Side-chain swaps in a minibinder against GvpO

The target is the gas vesicle synthesis protein GvpO from Micromonosporaceae, possibly a single domain of it.

Target sequence: MTGLVAHLHGGPLDGVDRQLAGATDELVEFTHESRDGTWYVEYRRVRRDDDGWHYEATGEMEKQDEE

The starting design is a helical minibinder of 84 residues.

Starting sequence: NAGGLPVIPEAAAKIQQGHRLLLQLKDVVRGTPLDPGRFDRLLAEIRRLIEETAALDPNARDAVEFMRDRAANLVRRFEERLAQ

Predicted structure:
């Protein structure tokens, strides 16, 4: 509840909110679950406003390999 | 994946550092030429942070799982590049 929220723009998590682990970093990765599998998707911090911190997709993503 | 239950501040700090180091490890995996020494040093630090985080706070379970899975993925990708 008291954690930081990232508002995500662009990429597969466009319009999604994610919790941050207590501090904002310039770059973060999130997992995205899709029908194709799980992806690691990179987001970059772009601004802060009244709604909180906003992150934009960098375009970098990787599909999680099978083990 | 940084989601999950609230964690204590010390665990949150370790998770944040782990994520930063994982991004550096990704850069090493993608870099040219490959630097196995740097890869090994980053990986060792990431593994240490994972263990410490798990010991500090059971609520960090999801974050610990993310870090373990991401590190394992980067190990496999580094090994693939070394084999080329």
């Amino acid at each position: 509840m008291t954690g930081l929220v990232a508002h995500l723009h662009g990429g597969p998590l466009d319009g999604v909110d994610r919790q941050l682990a207590g501090a904002t970093d310039e770059l973060v990765e999130f997992t995205h679950e899709s029908r194709d599998g799980t992806w690691y998707v990179e987001y970059r911090r772009v601004r802060r406003d009244d709604d909180g911190w906003h992150y934009e997709a960098t375009g970098e993503m990787e599909k999680q390999d099978e083990e | 994946n940084a989601g999950g239950l609230p964690v204590i501040p010390e665990a949150a700090a370790k998770i944040q550092q782990g994520h930063r180091l994982l991004l550096q490890l990704k850069d090493v995996v993608r870099g040219t030429p490959l630097d196995p020494g740097r890869f090994d040093r980053l990986l060792a630090e990431i593994r240490r942070l994972i263990e410490e985080t798990a010991a500090l706070d059971p609520n960090a379970r999801d974050a610990v799982e993310f870090m373990r899975d991401r590190a394992a993925n980067l190990v496999r990708r580094f090994e693939e590049r070394l084999a080329q």

The site spans strands and neighbouring loops of the target. It is rich in acidic residues, including D25, E29, E42, E60, E62 and D65, interspersed with nonpolar surface at A21, L27 and Y40. The binder meets it mainly with its first and third helices. All structures and binding effects described here come from computation, and none has been measured. Swaps always refer to the binder, and each variant is made from, and compared with, the best design so far, called the incumbent.

1. R70V replaces a third-helix arginine that forms salt bridges with target E29 and E62 and packs on target Y40. Predicted binding strength for this variant seems far lower than for the incumbent. No reliable bound arrangement emerges, probably because valine has neither the charge to pair with the glutamates nor the length to reach them.

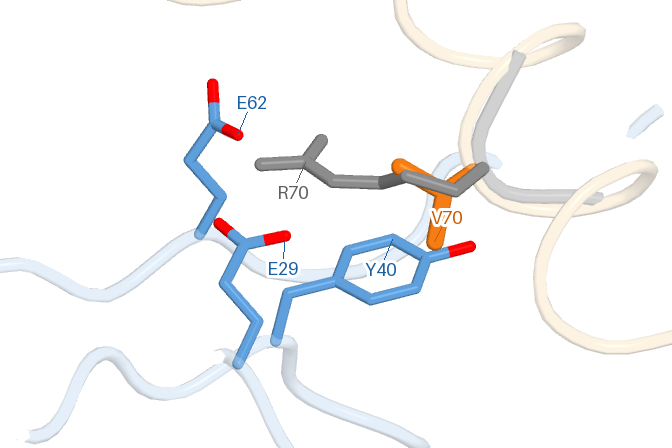
R70V overlaid on the earlier design's pose near target E29, Y40 and E62, with the old side chain gray, the new one orange and target residues blue. Dashes in these pictures mark polar contacts in a single prediction; the description keeps to bonds found in a majority of the models.

2. R70E/E80L reverses the charge facing target E29 and E62 and replaces a third-helix glutamate with no stable target contact. Predicted affinity is greatly diminished versus the incumbent. The binder cannot be placed with confidence. A carboxylate at position 70 would likely repel both glutamates, although the effect of L80 is not separated out.

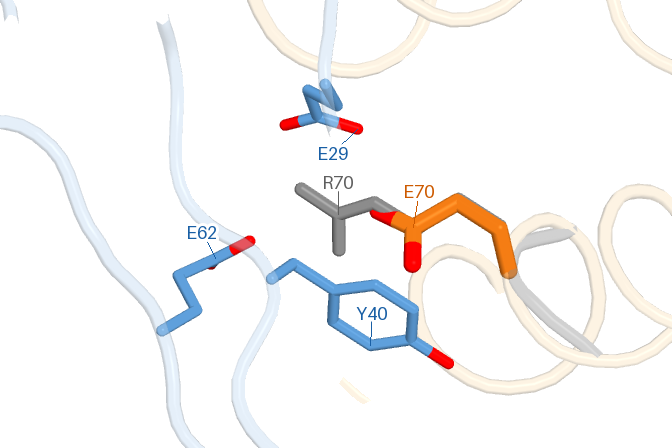
R70E overlaid on the earlier design's pose, with target E29, Y40 and E62.

3. R20Y/R77H removes a first-helix arginine that packs and pairs with target D25, and a third-helix arginine that pairs with target E62 and hydrogen-bonds to the K63 backbone. According to the structural model, the pair decreases binding. Y20 makes no lasting contact, while H77 hydrogen-bonds to target E62 and D65. Mostly neutral side chains seem a poor exchange for salt bridges here, but either swap could be responsible.

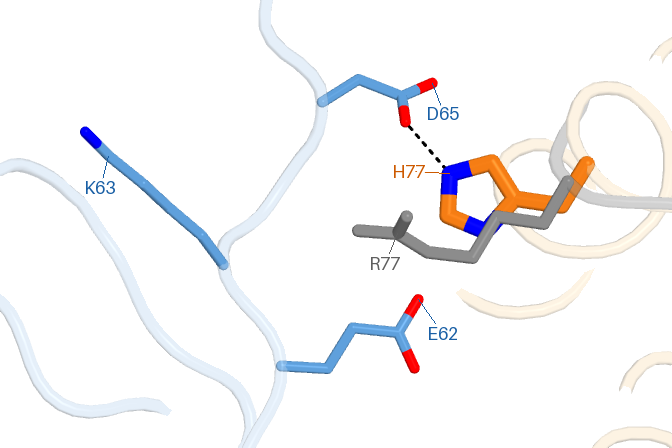
R77H beside target E62, K63 and D65.

4. L23F/R70Q enlarges a first-helix leucine that rests on target L27 and E29, and neutralizes the arginine bridging target E29 and E62. With both applied, predicted binding is sharply reduced. No dependable pose is found. Glutamine can hydrogen-bond but offers no charge, which may suffice to explain the loss, so the merit of F23 stays unknown.

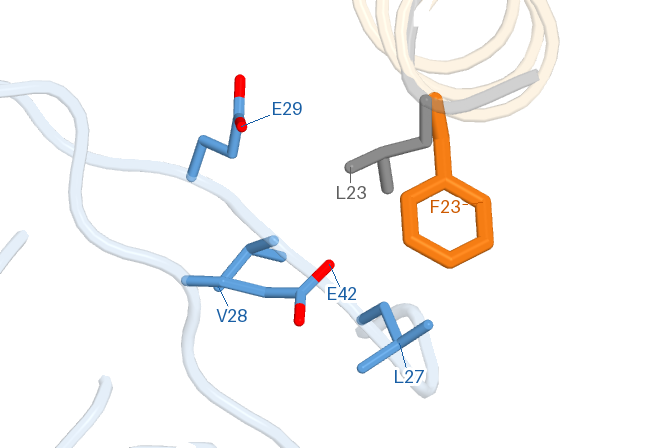
L23F overlaid on the earlier design's pose, with target L27, V28, E29 and E42.

5. Q16K/K26R alters the first helix, where Q16 packs on target A23 and D25 and hydrogen-bonds to the latter, and K26 pairs with target E29 and E42. Modelled binding strength seems higher than for the incumbent. K16 keeps the packing without the hydrogen bond, and R26 keeps the salt bridges while also touching target E62. Binder P6 now meets target M1, and binder F66 meets target E29. Added positive charge and arginine's broader head plausibly suit this acidic surface, though their shares are unresolved. Both swaps are carried forward.

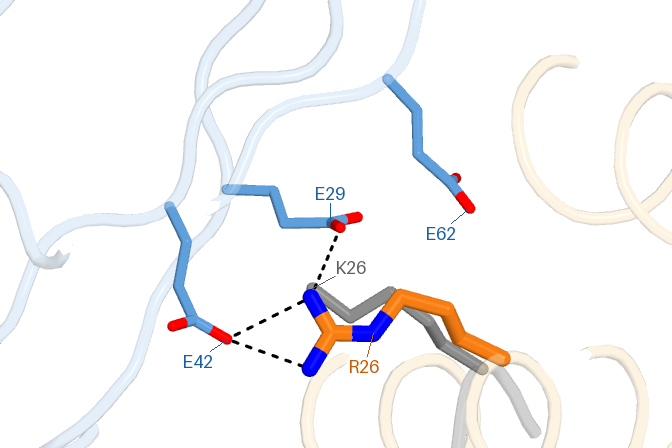
K26R among target E29, E42 and E62.

6. N73Q lengthens a third-helix amide that, in the incumbent, packs on target Y40 and hydrogen-bonds to the Q64 backbone. Predicted affinity improves. Q73 hydrogen-bonds to target E62 and the backbone of K63 and D65, and packs on Q64 and D65. The backbone of binder V7 also gains a hydrogen bond to target T2. The extra methylene probably brings the amide within reach of these polar partners. This variant becomes the incumbent.

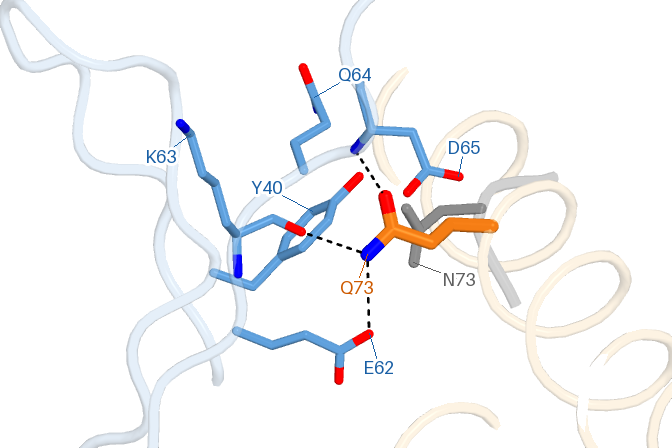
N73Q with target Y40, E62, K63, Q64 and D65.

7. R70E/Q73I changes both the arginine paired with target E29 and E62 and the glutamine bonded along target E62 to D65. According to the structural model, this greatly decreases binding. The complex has no trustworthy pose. Charge repulsion and lost hydrogen bonds are both plausible causes, and I73 cannot be judged separately.

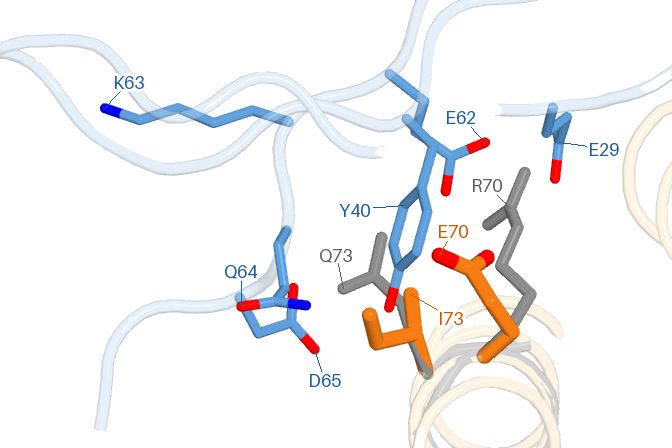
R70E/Q73I overlaid on the earlier design's pose, with target E29, Y40, E62, K63, Q64 and D65.

8. Q73L replaces only the glutamine, whose amide bonds to target E62 and the K63 and D65 backbone. With Q73L applied, binding is expected to be reduced. Leucine packs on target Y40 and D65 but forms no hydrogen bonds. Since the two side chains are similar in size, the position appears to reward a well-placed polar group more than bulk.

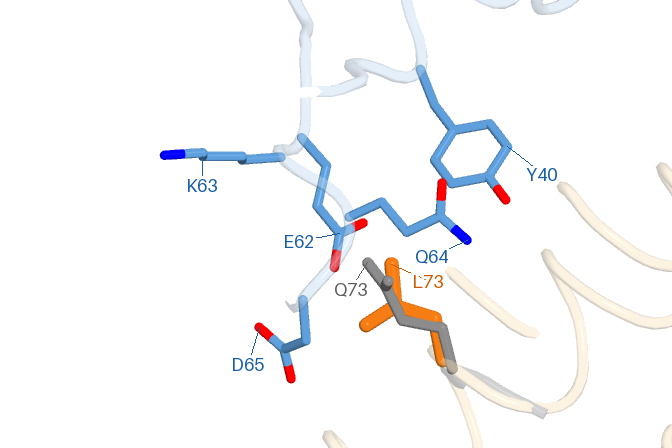
Q73L with target Y40, E62, K63, Q64 and D65.

9. I15Y/E65R changes a first-helix isoleucine that only grazes target A21 in the incumbent, and a third-helix glutamate with no steady target contact. Predicted binding strength seems higher than for the incumbent. Y15 packs on target A21, as do binder P6 and A12, and binder L5 settles on target Q19. The hydrogen bonds from binder V7 to target T2 and from binder R77 to the target K63 backbone disappear. The ring may fill space around A21, while R65, still without a partner, may help by making the binder more positive. Neither is tested alone, and both are kept.

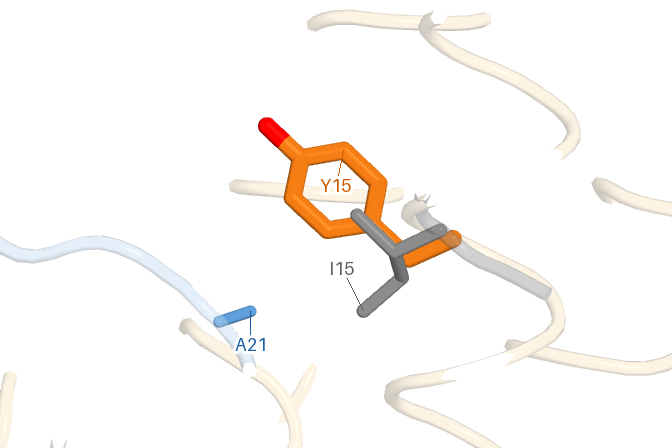
I15Y next to target A21.

10. A2S/A63S adds hydroxyls to a loop alanine that brushes target Q19 and to a third-helix alanine with no persistent target contact. Predicted affinity is diminished versus the incumbent. Neither serine engages the target, and binder L5 gains contact with target A21 as binder A12 loses it. These small shifts do not clearly explain the decline.

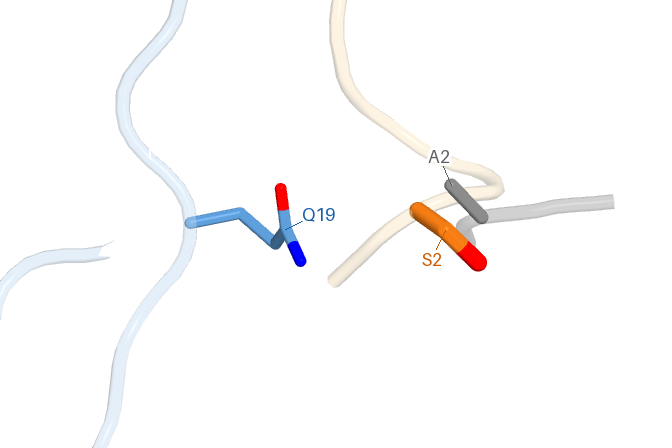
A2S near target Q19.

11. R70K/R76K preserves charge at two third-helix positions, where R70 bridges target E29 and E62 and R76 packs and pairs with target D65. According to the structural model, binding decreases steeply. No convincing pose remains. Charge alone thus appears insufficient at one or both positions, perhaps because lysine lacks arginine's reach and its flat guanidinium group, which can bond in several directions.

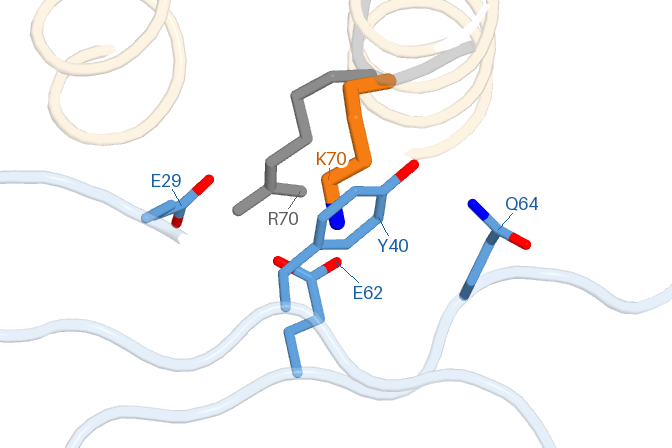
R70K overlaid on the earlier design's pose, with target E29, Y40, E62 and Q64.

12. A2S/P58A combines the swap beside target Q19 with replacement of a loop proline that has no regular target contact. With these applied, predicted binding is roughly maintained. Neither new residue holds a contact, and the incumbent stays. A2S seems tolerable, which casts suspicion on A63S in variant 10 without proving it responsible.

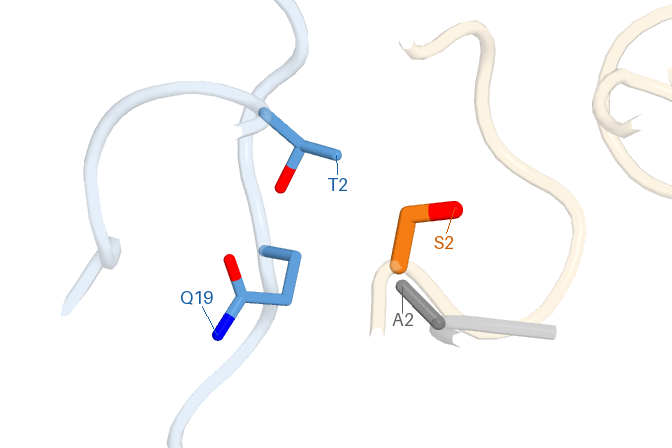
A2S near target T2 and Q19.

13. Y15R/R20K replaces the first-helix tyrosine lying on target A21 and the arginine paired with target D25. Computed binding strength seems far lower than for the incumbent. R15 still packs on A21, but K20 has no stable partner. Binder L5 and P6 leave target Q19 and A21, and binder H19 loses its hydrogen bond to the target E29 backbone. Losing the ring, the salt bridge or both probably loosens this end of the interface.

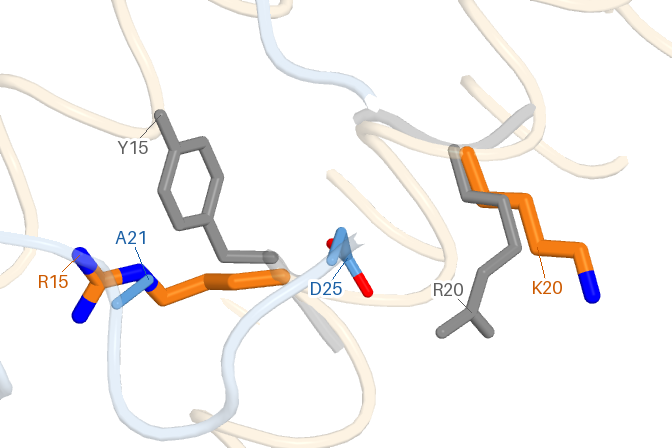
Y15R/R20K with target A21 and D25.

14. R30T/D69Y removes a first-helix arginine paired with target E60 and E62, and enlarges a third-helix aspartate in marginal contact with target Y40 and Q64. Predicted affinity is greatly diminished. The binder's placement becomes uncertain. Threonine cannot supply the salt bridges and tyrosine may crowd the target, but the two effects cannot be told apart.

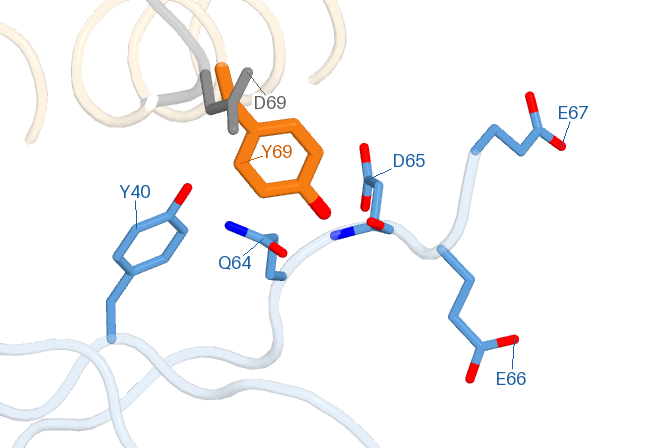
D69Y overlaid on the earlier design's pose, with target Y40, Q64, D65, E66 and E67.

15. I8M exchanges a loop isoleucine that makes no sustained target contact. According to the structural model, binding is essentially unaffected. Methionine also stays clear of the target, which likely explains the indifference, and the swap is not kept.

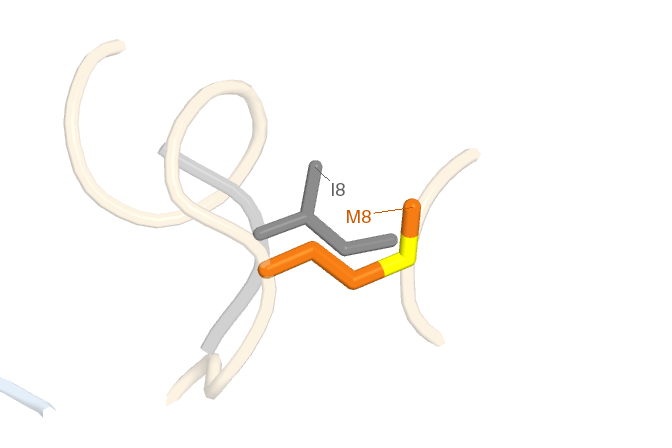
I8M, with no target residue close enough to be drawn.

16. A12G/R70S trims a first-helix alanine that packs on target A21, along with the arginine contacting target E29, Y40 and E62. With both applied, predicted binding is heavily reduced. No credible pose results. Glycine may weaken the helix, but the loss of R70 could suffice, as every variant lacking it fares similarly.

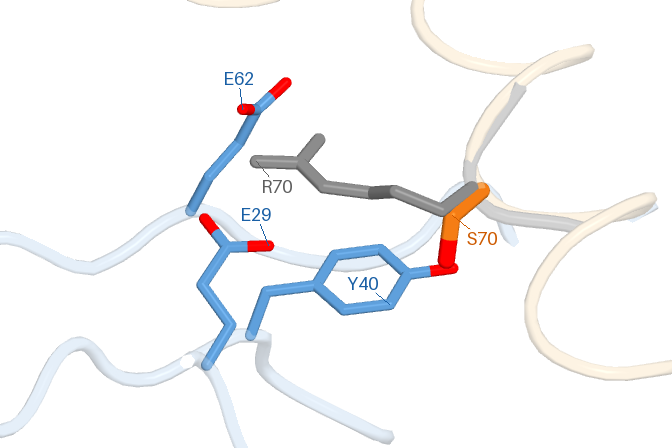
R70S overlaid on the earlier design's pose, with target E29, Y40 and E62.

The best design overall is variant 9, which carries I15Y/Q16K/K26R/E65R/N73Q. It has a confidently modelled interface and is predicted to bind far better than the starting design.

Final sequence: NAGGLPVIPEAAAKYKQGHRLLLQLRDVVRGTPLDPGRFDRLLAEIRRLIEETAALDPNARDAVRFMRDRAAQLVRRFEERLAQ

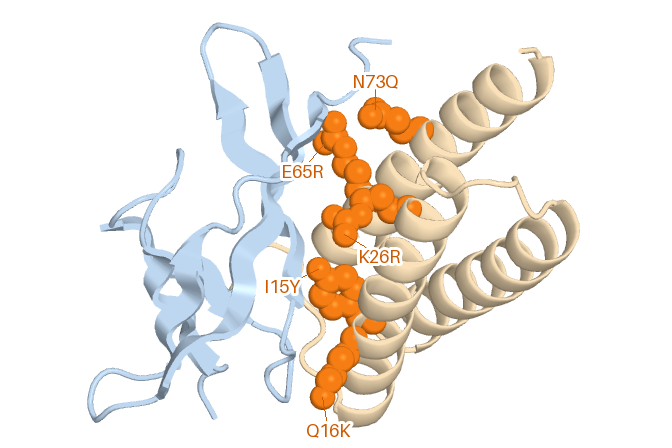
The whole final complex, with the target pale blue, the binder pale orange and side chains that differ from the start as orange spheres.

Against this target, the predictions favor long, positively charged side chains facing the acidic residues. The clearest case is binder R70, which bridges target E29 and E62 over Y40. Around it, binder K16 and R20 pair with target D25, R26 with E29 and E42, R30 with E60 and E62, R76 with D65, and R77 with E62 and D65. Support for these positions comes from their contacts and from combined swaps, so their individual worth is less certain.

At binder position 73, the predictions favor glutamine, whose amide reaches target E62 and the nearby backbone, over asparagine or leucine. Packing completes the interface, with binder Y15, A12 and P6 on target A21, L5 on Q19, H19 on V28 and E29, L23 on L27 and E29, and F66 on E29, T31 and Y40. The results argue against short, neutral or acidic residues at position 70, against a purely nonpolar residue at 73, and against assuming that lysine can stand in for an interface arginine.